Q: What surface does this nanobody cover on its target, a CoA-binding domain-containing protein from Bacteroidota? Numbering runs sequentially along each chain.

Target: MGKTLIIGASSDTGRYSYLAAQELLAYGHEIELIGRKPDVIFGKKIETQKKDFEDIDTVTLYISDKFQPEYYKYVVSLNPRRVIFNPGTENPEFEELLIQNDIHVEEACTLVMLKTGQY

Starting nanobody: EVQLLESGGGEVQPGGSLRLSCAASGFTVSSYFMSWYRQAPGKQREWVSTIFTDGITFYAESVKGRFTISRDNAKNTLYLQMSSLRAEDTAVYYCAAISATDFGGGYPKYWGQGTLVTVKP

In silico complex, binder last:
């Protein structure tokens, strides 16, 4: 069972990316976190740099399409099985790039997928 | 114009129950991610519960099993049924909303004014 990387992680407990980190752990998934502000939540560091994580199965995006271009090469280089575009993060350009690199694309809410057993 | 108006707060004894209501206008509650947040005196506002557009619900660990979020689409109203109330549930409770297209992993965009729940010692 590989790790889930959250891009757009936050220590703000009112943000849905925080809730996603919490629920991923509650469902037994390992996580890695990239966000704009350094912090530690749930014992994991929020990295502000594009760290070369190993064993990333899933990347889940909590940043809007305008902030995604700097991540295109990085996410492809991680070679995840899939990338999840949460509502409001859909990006046809990035999705096409991922498909061209044999990475599965899902437009879905991570929280809903966890609750319904589809994660 | 989007508006959210909470009601149903009040004083209650420990172990008691309250039902909070949030009347929404300017949008349809079933097409938004609807949430309850709360803020105790001197504390940060914290997430309580969310109901998604497809009806799936999530709860903070501190309220799981005691609180139930629901909506009535015909009345365009969000509810929070609170039971087994404890002193630590004392807070101003806020209704909040964000559309799926504006979600992006951020905070809810629209907020009510809040309704006070006081659990007596």
């Amino acid at each position: 069972m590989g790790k889930t990387l959250i891009i757009g992680a936050s220590s703000d407990t009112g943000r849905y990316s925080y809730l996603a980190a919490q629920e991923l752990l509650a469902y037994g998934h390992e996580i890695e976190l990239i966000g704009r502000k350094p912090d530690v939540i749930f014992g994991k560091k929020i990295e502000t740099q594009k760290k070369d994580f190993e064993d990333i199965d899933t990347v889940t995006l909590y940043i809007s399409d305008k902030f995604q271009p700097e991540y295109y090469k990085y996410v492809v280089s991680l070679n995840p099985r899939r990338v999840i575009f949460n509502p409001g993060t859909e990006n046809p350009e990035f999705e096409e790039l991922l498909i061209q690199n044999d990475i599965h694309v899902e437009e879905a809410c991570t929280l809903v997928m966890l609750k319904t057993g589809q994660y | 114009e989007v508006q959210l108006l909470e009601s149903g707060g009040g004083e209650v004894q420990p172990g008691g129950s309250l039902r909070l209501s949030c009347a929404a206008s300017g949008f349809t509650v079933s097409s938004y991610f609807m949430s309850w947040y709360r803020q105790a005196p001197g504390k940060q506002r914290e997430w309580v519960s969310t109901i998604f557009t497809d009806g799936i619900t999530f709860y903070a660990e501190s309220v799981k099993g005691r609180f139930t979020i629901s909506r009535d689409n015909a009345k365009n109203t969000l509810y929070l049924q609170m039971s087994s109330l404890r002193a630590e549930d004392t807070a101003v409770y806020y209704c909040a909303a964000i559309s799926a297209t504006d979600f992006g992993g951020g905070y809810p965009k629209y907020w009510g004014q809040g309704t006070l729940v006081t659990v007596k010692p």

A: It covers loops around target Gly14 and Pro87, and helical residues including Tyr16, Leu111 and Lys115. Binder CDR2 lies against the Leu111 region, CDR1 and CDR3 meet Tyr16 and Pro87, and the framework reaches Gly14 and Leu19. All structures and binding outcomes here are computed predictions, not measurements.

Q: What do the binder replacements Phe58→Met in CDR2 and Gly105→Ser in CDR3 do?

A: The modelled interaction gets stronger, making this the running best. Met58 keeps the ring's contacts with target Glu23, Leu111 and Lys115, while Ser105 settles against target Ile63 and Ser64, which glycine did not reach. That added contact may help, though neither replacement is tested alone.

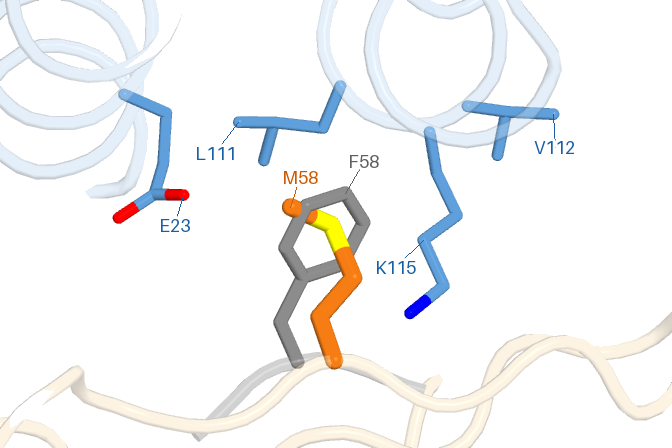
Phe58→Met, with the old side chain gray, the new one orange, and target Glu23, Leu111, Val112 and Lys115 blue. Dashes in these pictures mark polar contacts in a single prediction; only those that persist from model to model count as bonds in the text.

Q: And Gly104→Ala with Gly106→Trp, both in CDR3?

A: This variant is far less likely to bind, by the model. Gly104 had a backbone hydrogen bond with target Pro87, and Gly106 brushed target Arg15 and Tyr16. No reliable arrangement emerges, so crowding by tryptophan is only a guess.

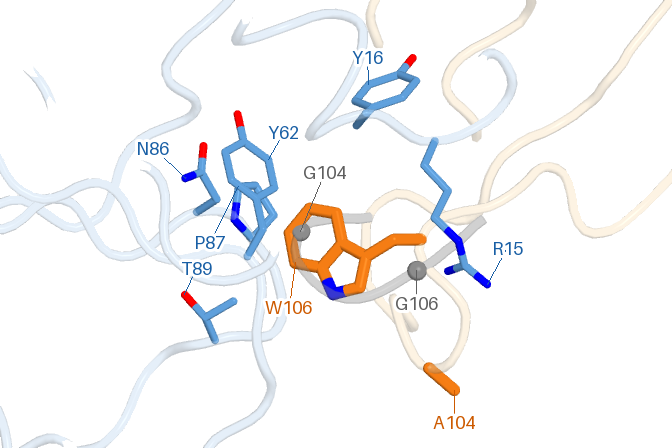
Gly104→Ala and Gly106→Trp near target Arg15, Tyr16, Tyr62 and Pro87.

Q: What about Ile56→Leu in CDR2 with Phe103→Ser in CDR3?

A: The modelled interaction weakens. Leu56 adds target Thr116, but where Phe103 lay across target Tyr16, Pro87 and Cys109, serine reaches only Tyr16. Binder Ser105 loses its contacts too. Binder Phe33 picks up Tyr16 and Cys109, apparently without making up for the missing ring.

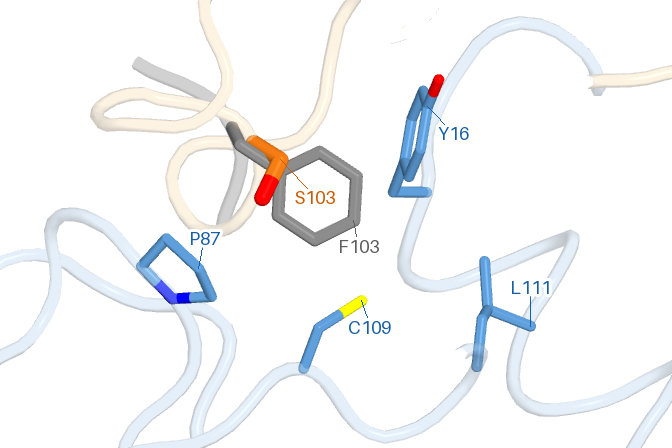
Phe103→Ser beside target Tyr16, Pro87 and Cys109.

Q: How does Ser31→Thr in CDR1 fare with Gly104→Ala and Gly106→Val?

A: Binding becomes much less likely, by the model. Ser31 had no lasting target contact, whereas the glycines lay by target Pro87 and Arg15. The nanobody cannot be placed with confidence, so contacts offer no explanation.

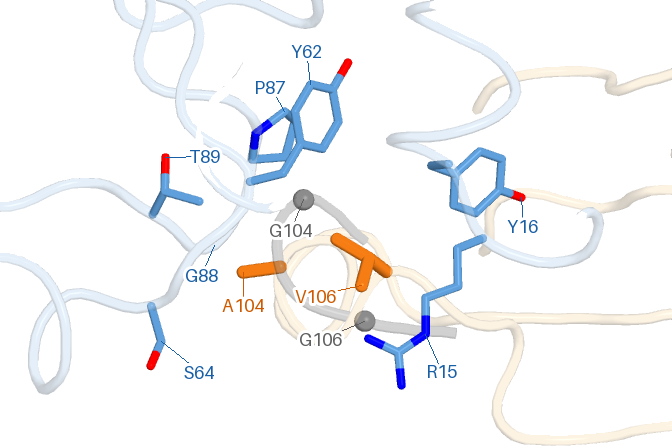
Gly104→Ala and Gly106→Val with target Arg15, Tyr62 and Pro87.

Q: What happens with Thr53→Ile in CDR2, plus Thr101→Arg and Gly104→Ala in CDR3?

A: The modelled interaction strengthens, and all three carry forward. Ala104 keeps the backbone bond with target Pro87 and adds contact with target Tyr62. Binder Ser105 gains a backbone bond to target Arg15 while leaving Ser64. Binder position 53 stays off the interface, and 101 still only grazes target Gly88. Since alanine can be accommodated, the earlier losses with it may stem from its accompanying replacements.

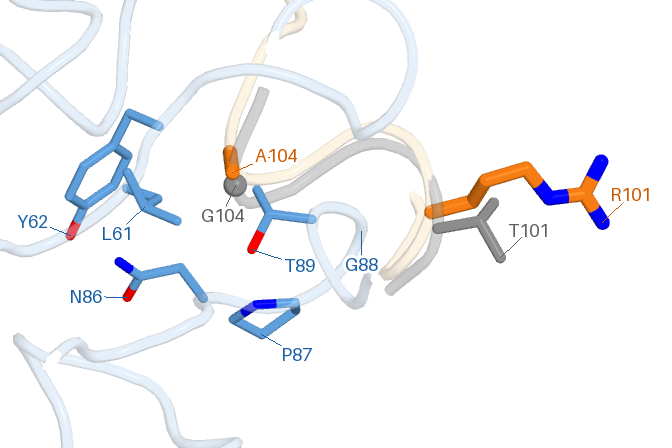
Gly104→Ala and Thr101→Arg near target Tyr62, Pro87 and Gly88.

Q: And Met58→Phe with Ile98→Gly in CDR3?

A: The modelled interaction is about the same, so the running best stays. Phe58 touches target Leu111 and Lys115 where methionine touched Glu23 and Leu111, and Gly98 gives up target Tyr16. Either both positions are tolerant or the effects cancel.

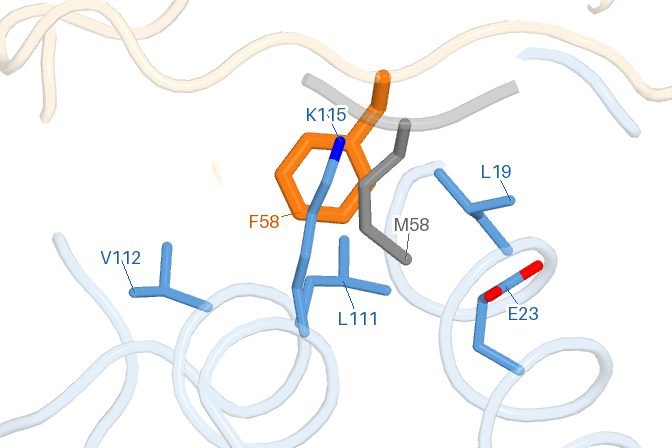
Met58→Phe beside target Glu23, Leu111 and Lys115.

Q: What comes of Phe33→Tyr in CDR1 with Gly106→Glu?

A: By the model, this variant is more likely to bind, and it becomes the running best. Tyr33 rests on target Pro87 as phenylalanine did. The backbones of binder Glu106 and Ala104 now hydrogen-bond to target Arg15, and binder Ser105 regains target Ser64. Glutamate's charge complements arginine, but the bonds use the main chain, suggesting an effect of loop shape.

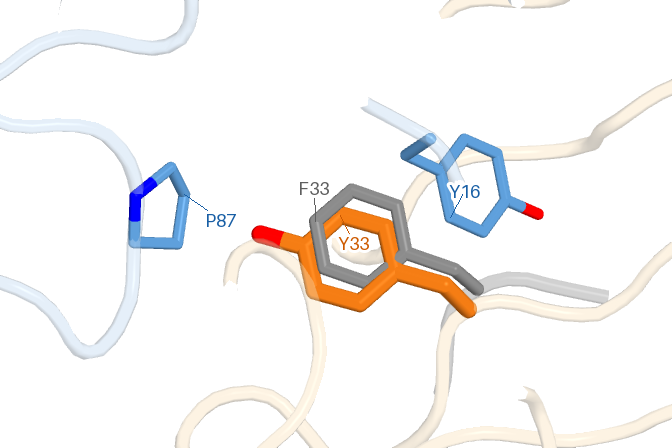
Phe33→Tyr with target Tyr16 and Pro87.

Q: How about Thr50→Ala in CDR2, with Arg101→Ser and Ala104→Phe?

A: The modelled interaction gets much weaker. Alanine lacks the hydroxyl through which Thr50 bonded to target Tyr16, while position 101 remains marginal. Phe104 spreads from target Tyr62 onto Ile63, Ser64, Gly88 and Thr89, but loses its backbone bond to Arg15, and binder Ser105 shifts. Wider contact seemingly cannot repay those lost bonds.

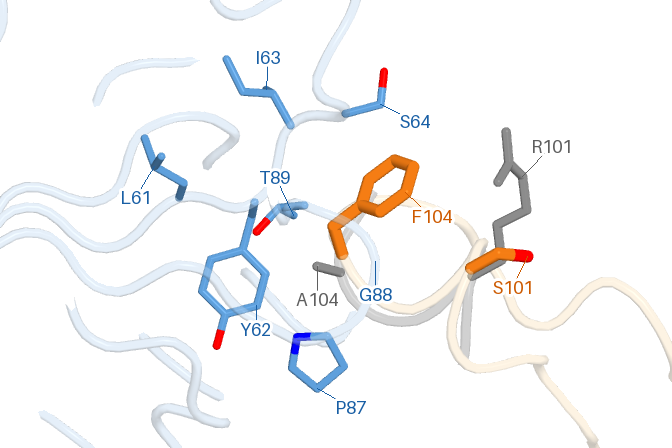
Ala104→Phe and Arg101→Ser near target Tyr62, Ile63, Ser64 and Gly88.

Q: And Thr50→Glu, Arg101→Lys and Ala104→Arg?

A: The model makes binding far less likely and gives no dependable complex. Thr50 and Ala104 sat against target Tyr16 and Tyr62 respectively, where long, charged side chains may be hard to bury.

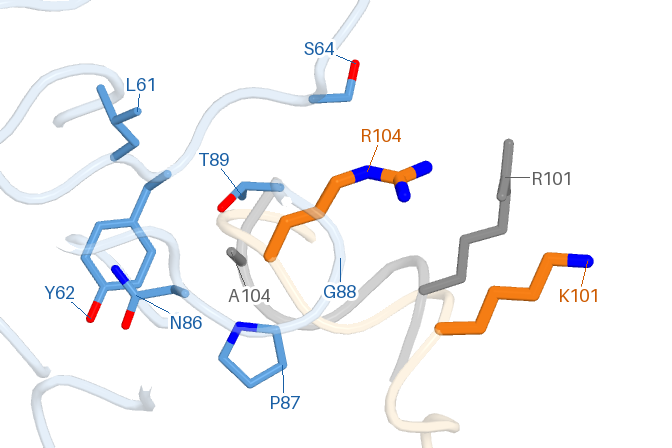
Ala104→Arg and Arg101→Lys beside target Tyr62, Pro87 and Gly88.

Q: What do Ile98→Val, Glu106→Val and Tyr107→Gly do in CDR3?

A: They strengthen the modelled interaction and join the running best. Val106 keeps the backbone bond to target Arg15, so that bond needs no acidic side chain. Gly107 gives up tyrosine's hold on target Asp12 and Gly14, and Val98 draws back from target Tyr16, which binder Pro108 now meets. The loop may settle better without the tyrosine, though no replacement is isolated.

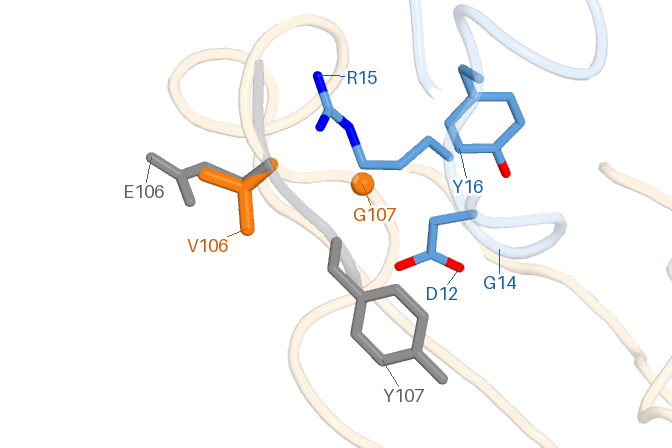
Tyr107→Gly and Glu106→Val with target Asp12, Gly14, Arg15 and Tyr16.

Q: What about Val106→Gly with Gly107→Glu?

A: This variant is less likely to bind, by the model. Position 106 loses its bond to target Arg15, and binder Pro108 leaves target Tyr16. Glu107 lies against Arg15 but also near target Asp12, where the negative charges probably repel.

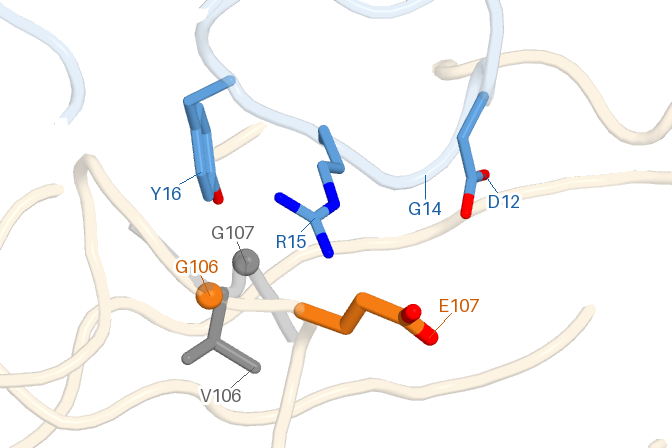
Gly107→Glu and Val106→Gly near target Asp12 and Arg15.

Q: And Asp54→Ile in CDR2, with Met58→Phe and Ala104→Tyr?

A: Predicted binding becomes far less likely, with no trustworthy placement to inspect. Asp54 only skimmed target Val112, and Phe58 appeared tolerable earlier. Suspicion therefore falls on the bulky ring replacing Ala104 beside target Tyr62.

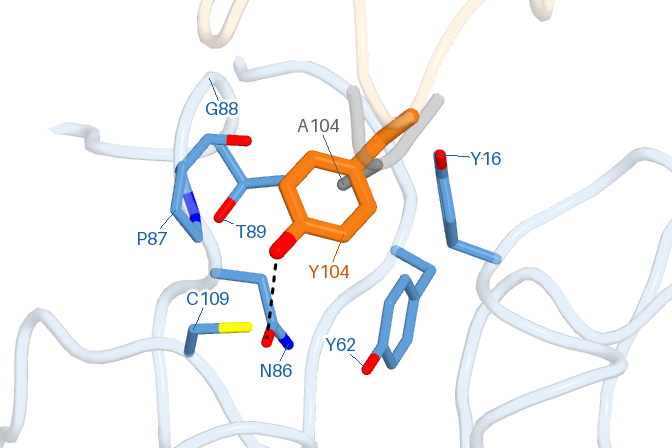
Ala104→Tyr among target Tyr62, Asn86, Pro87 and Thr89.

Q: How does Phe52→Arg in CDR2 fare with Gly107→Pro?

A: It is much less likely to bind, by the model, and no convincing complex forms. Phe52 covered target Cys109, Leu111 and Val112, a nonpolar patch ill suited to a charge. Proline also restricts a backbone that glycine left flexible, so either could be responsible.

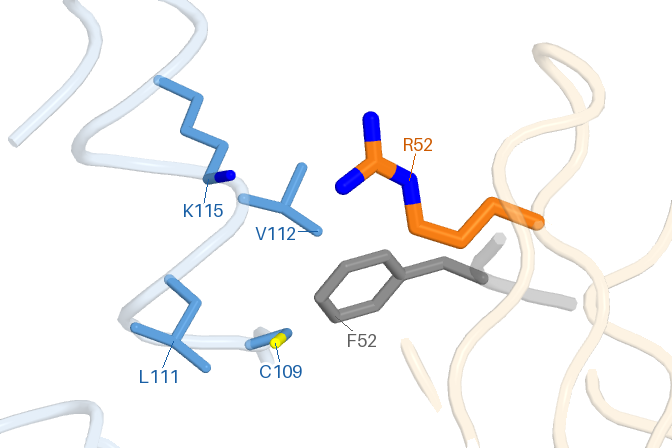
Phe52→Arg beside target Cys109, Leu111 and Val112.

Q: What follows from Ala104→Gly, Val106→Gly and Gly107→Tyr?

A: A much weaker modelled interaction. Both glycines keep backbone bonds to target Arg15, and Tyr107 meets target Asp12 and Arg15. However, position 104 loses target Tyr62, and binder Pro108 moves from target Tyr16 to Gly14. Restoring these starting residues suggests that the Arg15 bonds alone are not enough.

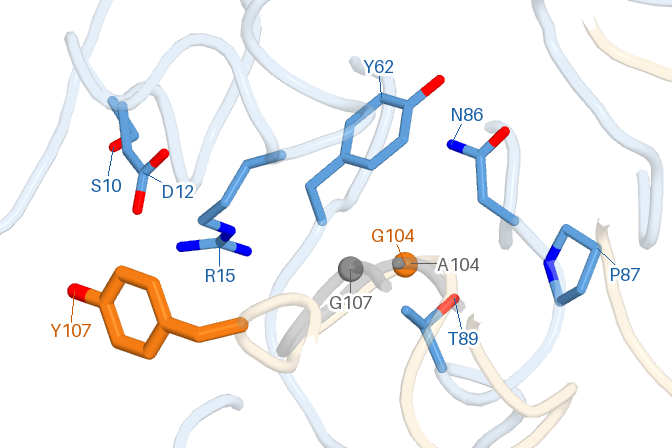
Ala104→Gly and Gly107→Tyr with target Asp12, Arg15, Tyr62 and Pro87.

Q: And Thr50→Ser with Gly107→Ile?

A: The modelled interaction gets weaker. Ser50 keeps the hydrogen bond to target Tyr16 but lacks threonine's snug contact. Ile107 leans on target Asp12 and Arg15, while binder Ser105 and Val106 lose their bonds to Arg15, perhaps because the added bulk shifts the loop.

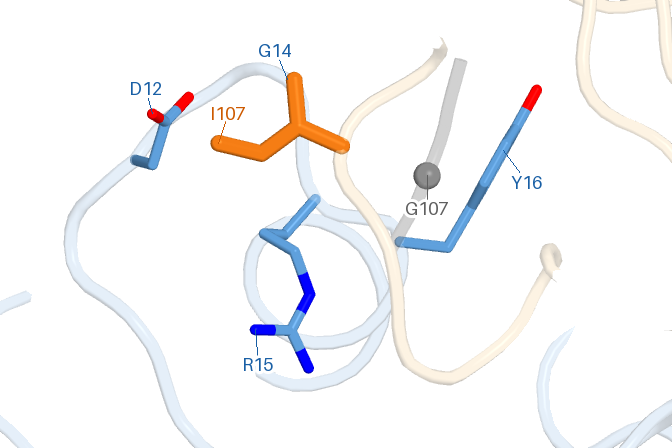
Gly107→Ile near target Asp12, Gly14 and Arg15.

Q: What about Thr50→Gln, Ala104→Phe and Ser105→Tyr?

A: The modelled interaction weakens sharply. Gln50 loses the bond to target Tyr16. Phe104 covers more surface and position 105 moves from target Ile63 to Ser64, but both lose their bonds to target Arg15. Binder Tyr33 also leaves target Pro87, and binder Tyr37 loses its bond to target Gly14, suggesting a broad disturbance.

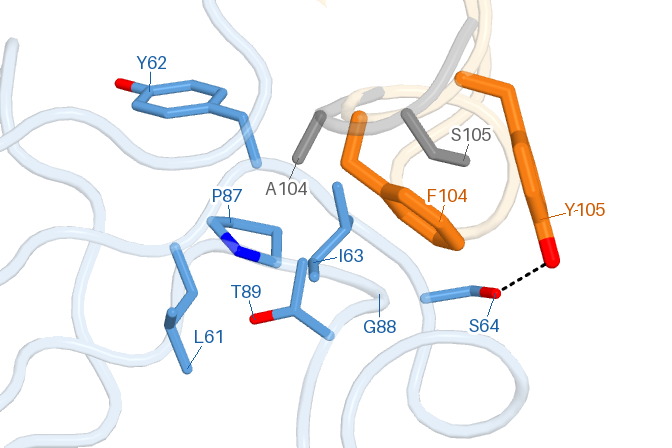
Ala104→Phe and Ser105→Tyr beside target Tyr62, Ile63, Ser64 and Pro87.

Q: What happens with Phe52→Arg and Thr57→Arg in CDR2?

A: By the model, binding is far less likely, and the nanobody's position is unresolved. Thr57 had bonded to target Lys115 through its backbone. Arginine there may repel that lysine, and Arg52 again removes the ring from the nonpolar patch.

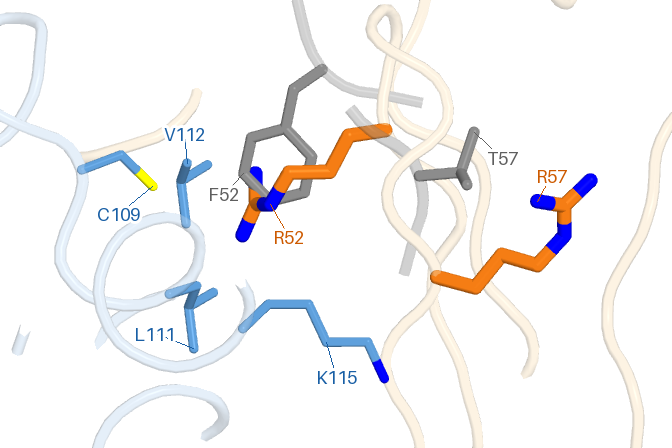
Phe52→Arg and Thr57→Arg with target Cys109, Leu111, Val112 and Lys115.

Q: And Ser35→Leu in CDR1, with Ala100→Leu and Ser105→Val in CDR3?

A: The modelled interaction is much weaker. Leu35 presses on target Tyr16, which serine hardly reached, and may displace binder Thr50 and Pro108, since both lose that residue. Leu100 trades a backbone bond with target Gly88 for contact with Pro87. Val105 keeps serine's contacts and adds target Ser64, making it a less obvious cause.

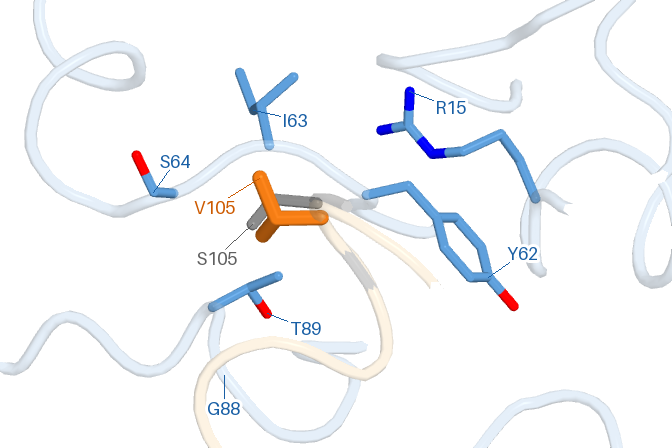
Ser105→Val near target Arg15, Ile63 and Ser64.

Q: How do Phe52→Tyr, Ser105→Glu and Val106→Trp fare?

A: They leave the nanobody far less likely to bind, by the model. Tyr52 loses target Leu111, Trp106 loses the backbone bond to target Arg15, and binder Met58 leaves target Glu23. Glu105 exchanges target Ile63 for a hydrogen bond to Ser64 and contact with Phe67, apparently too little compensation.

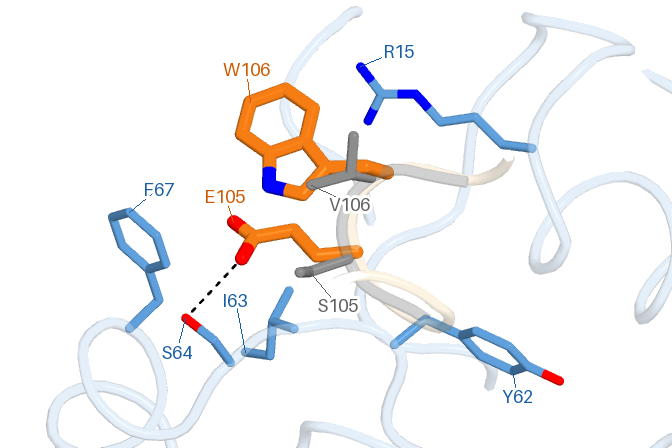
Ser105→Glu and Val106→Trp beside target Arg15, Ser64 and Phe67.

Q: Which design is best overall?

A: The one carrying Phe33→Tyr, Thr53→Ile, Phe58→Met, Ile98→Val, Thr101→Arg, Gly104→Ala, Gly105→Ser, Gly106→Val and Tyr107→Gly. Its modelled interaction is far stronger than the starting nanobody's.

Final sequence: EVQLLESGGGEVQPGGSLRLSCAASGFTVSSYYMSWYRQAPGKQREWVSTIFIDGITMYAESVKGRFTISRDNAKNTLYLQMSSLRAEDTAVYYCAAVSARDFASVGPKYWGQGTLVTVKP

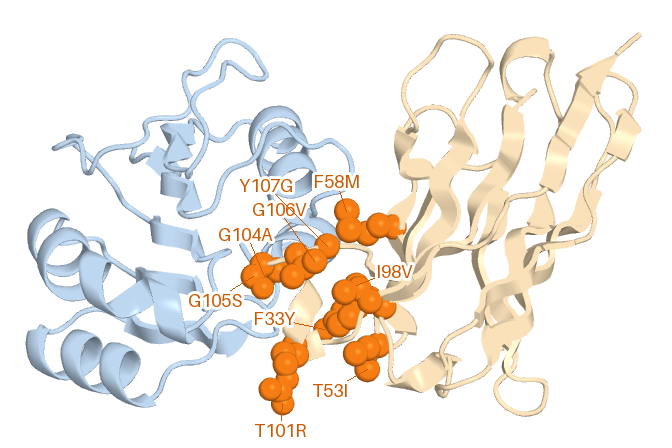
The final complex, with the target pale blue, the binder pale orange and side chains that differ from the start as orange spheres.

Q: What does this target want from a binder?

A: Replacements came in groups, so individual preferences are inferred. The predictions favor binder Phe52 on target Cys109, Leu111 and Val112, binder Phe103 across target Tyr16 and Pro87, and binder Thr50 hydrogen-bonded to Tyr16. Methionine or phenylalanine suits binder position 58, and an aromatic ring at 33 covers target Pro87.

In CDR3, they favor compact Ala104, Ser105 and Val106, whose backbones engage target Arg15 while the first two meet target Tyr62 and Ile63. Glycine is favored at 107, with Pro108 against target Tyr16. They disfavor variants with arginine at 52, large side chains at 104, tryptophan at 106, an acid near target Asp12, or changes that disturb Thr50's contact with Tyr16.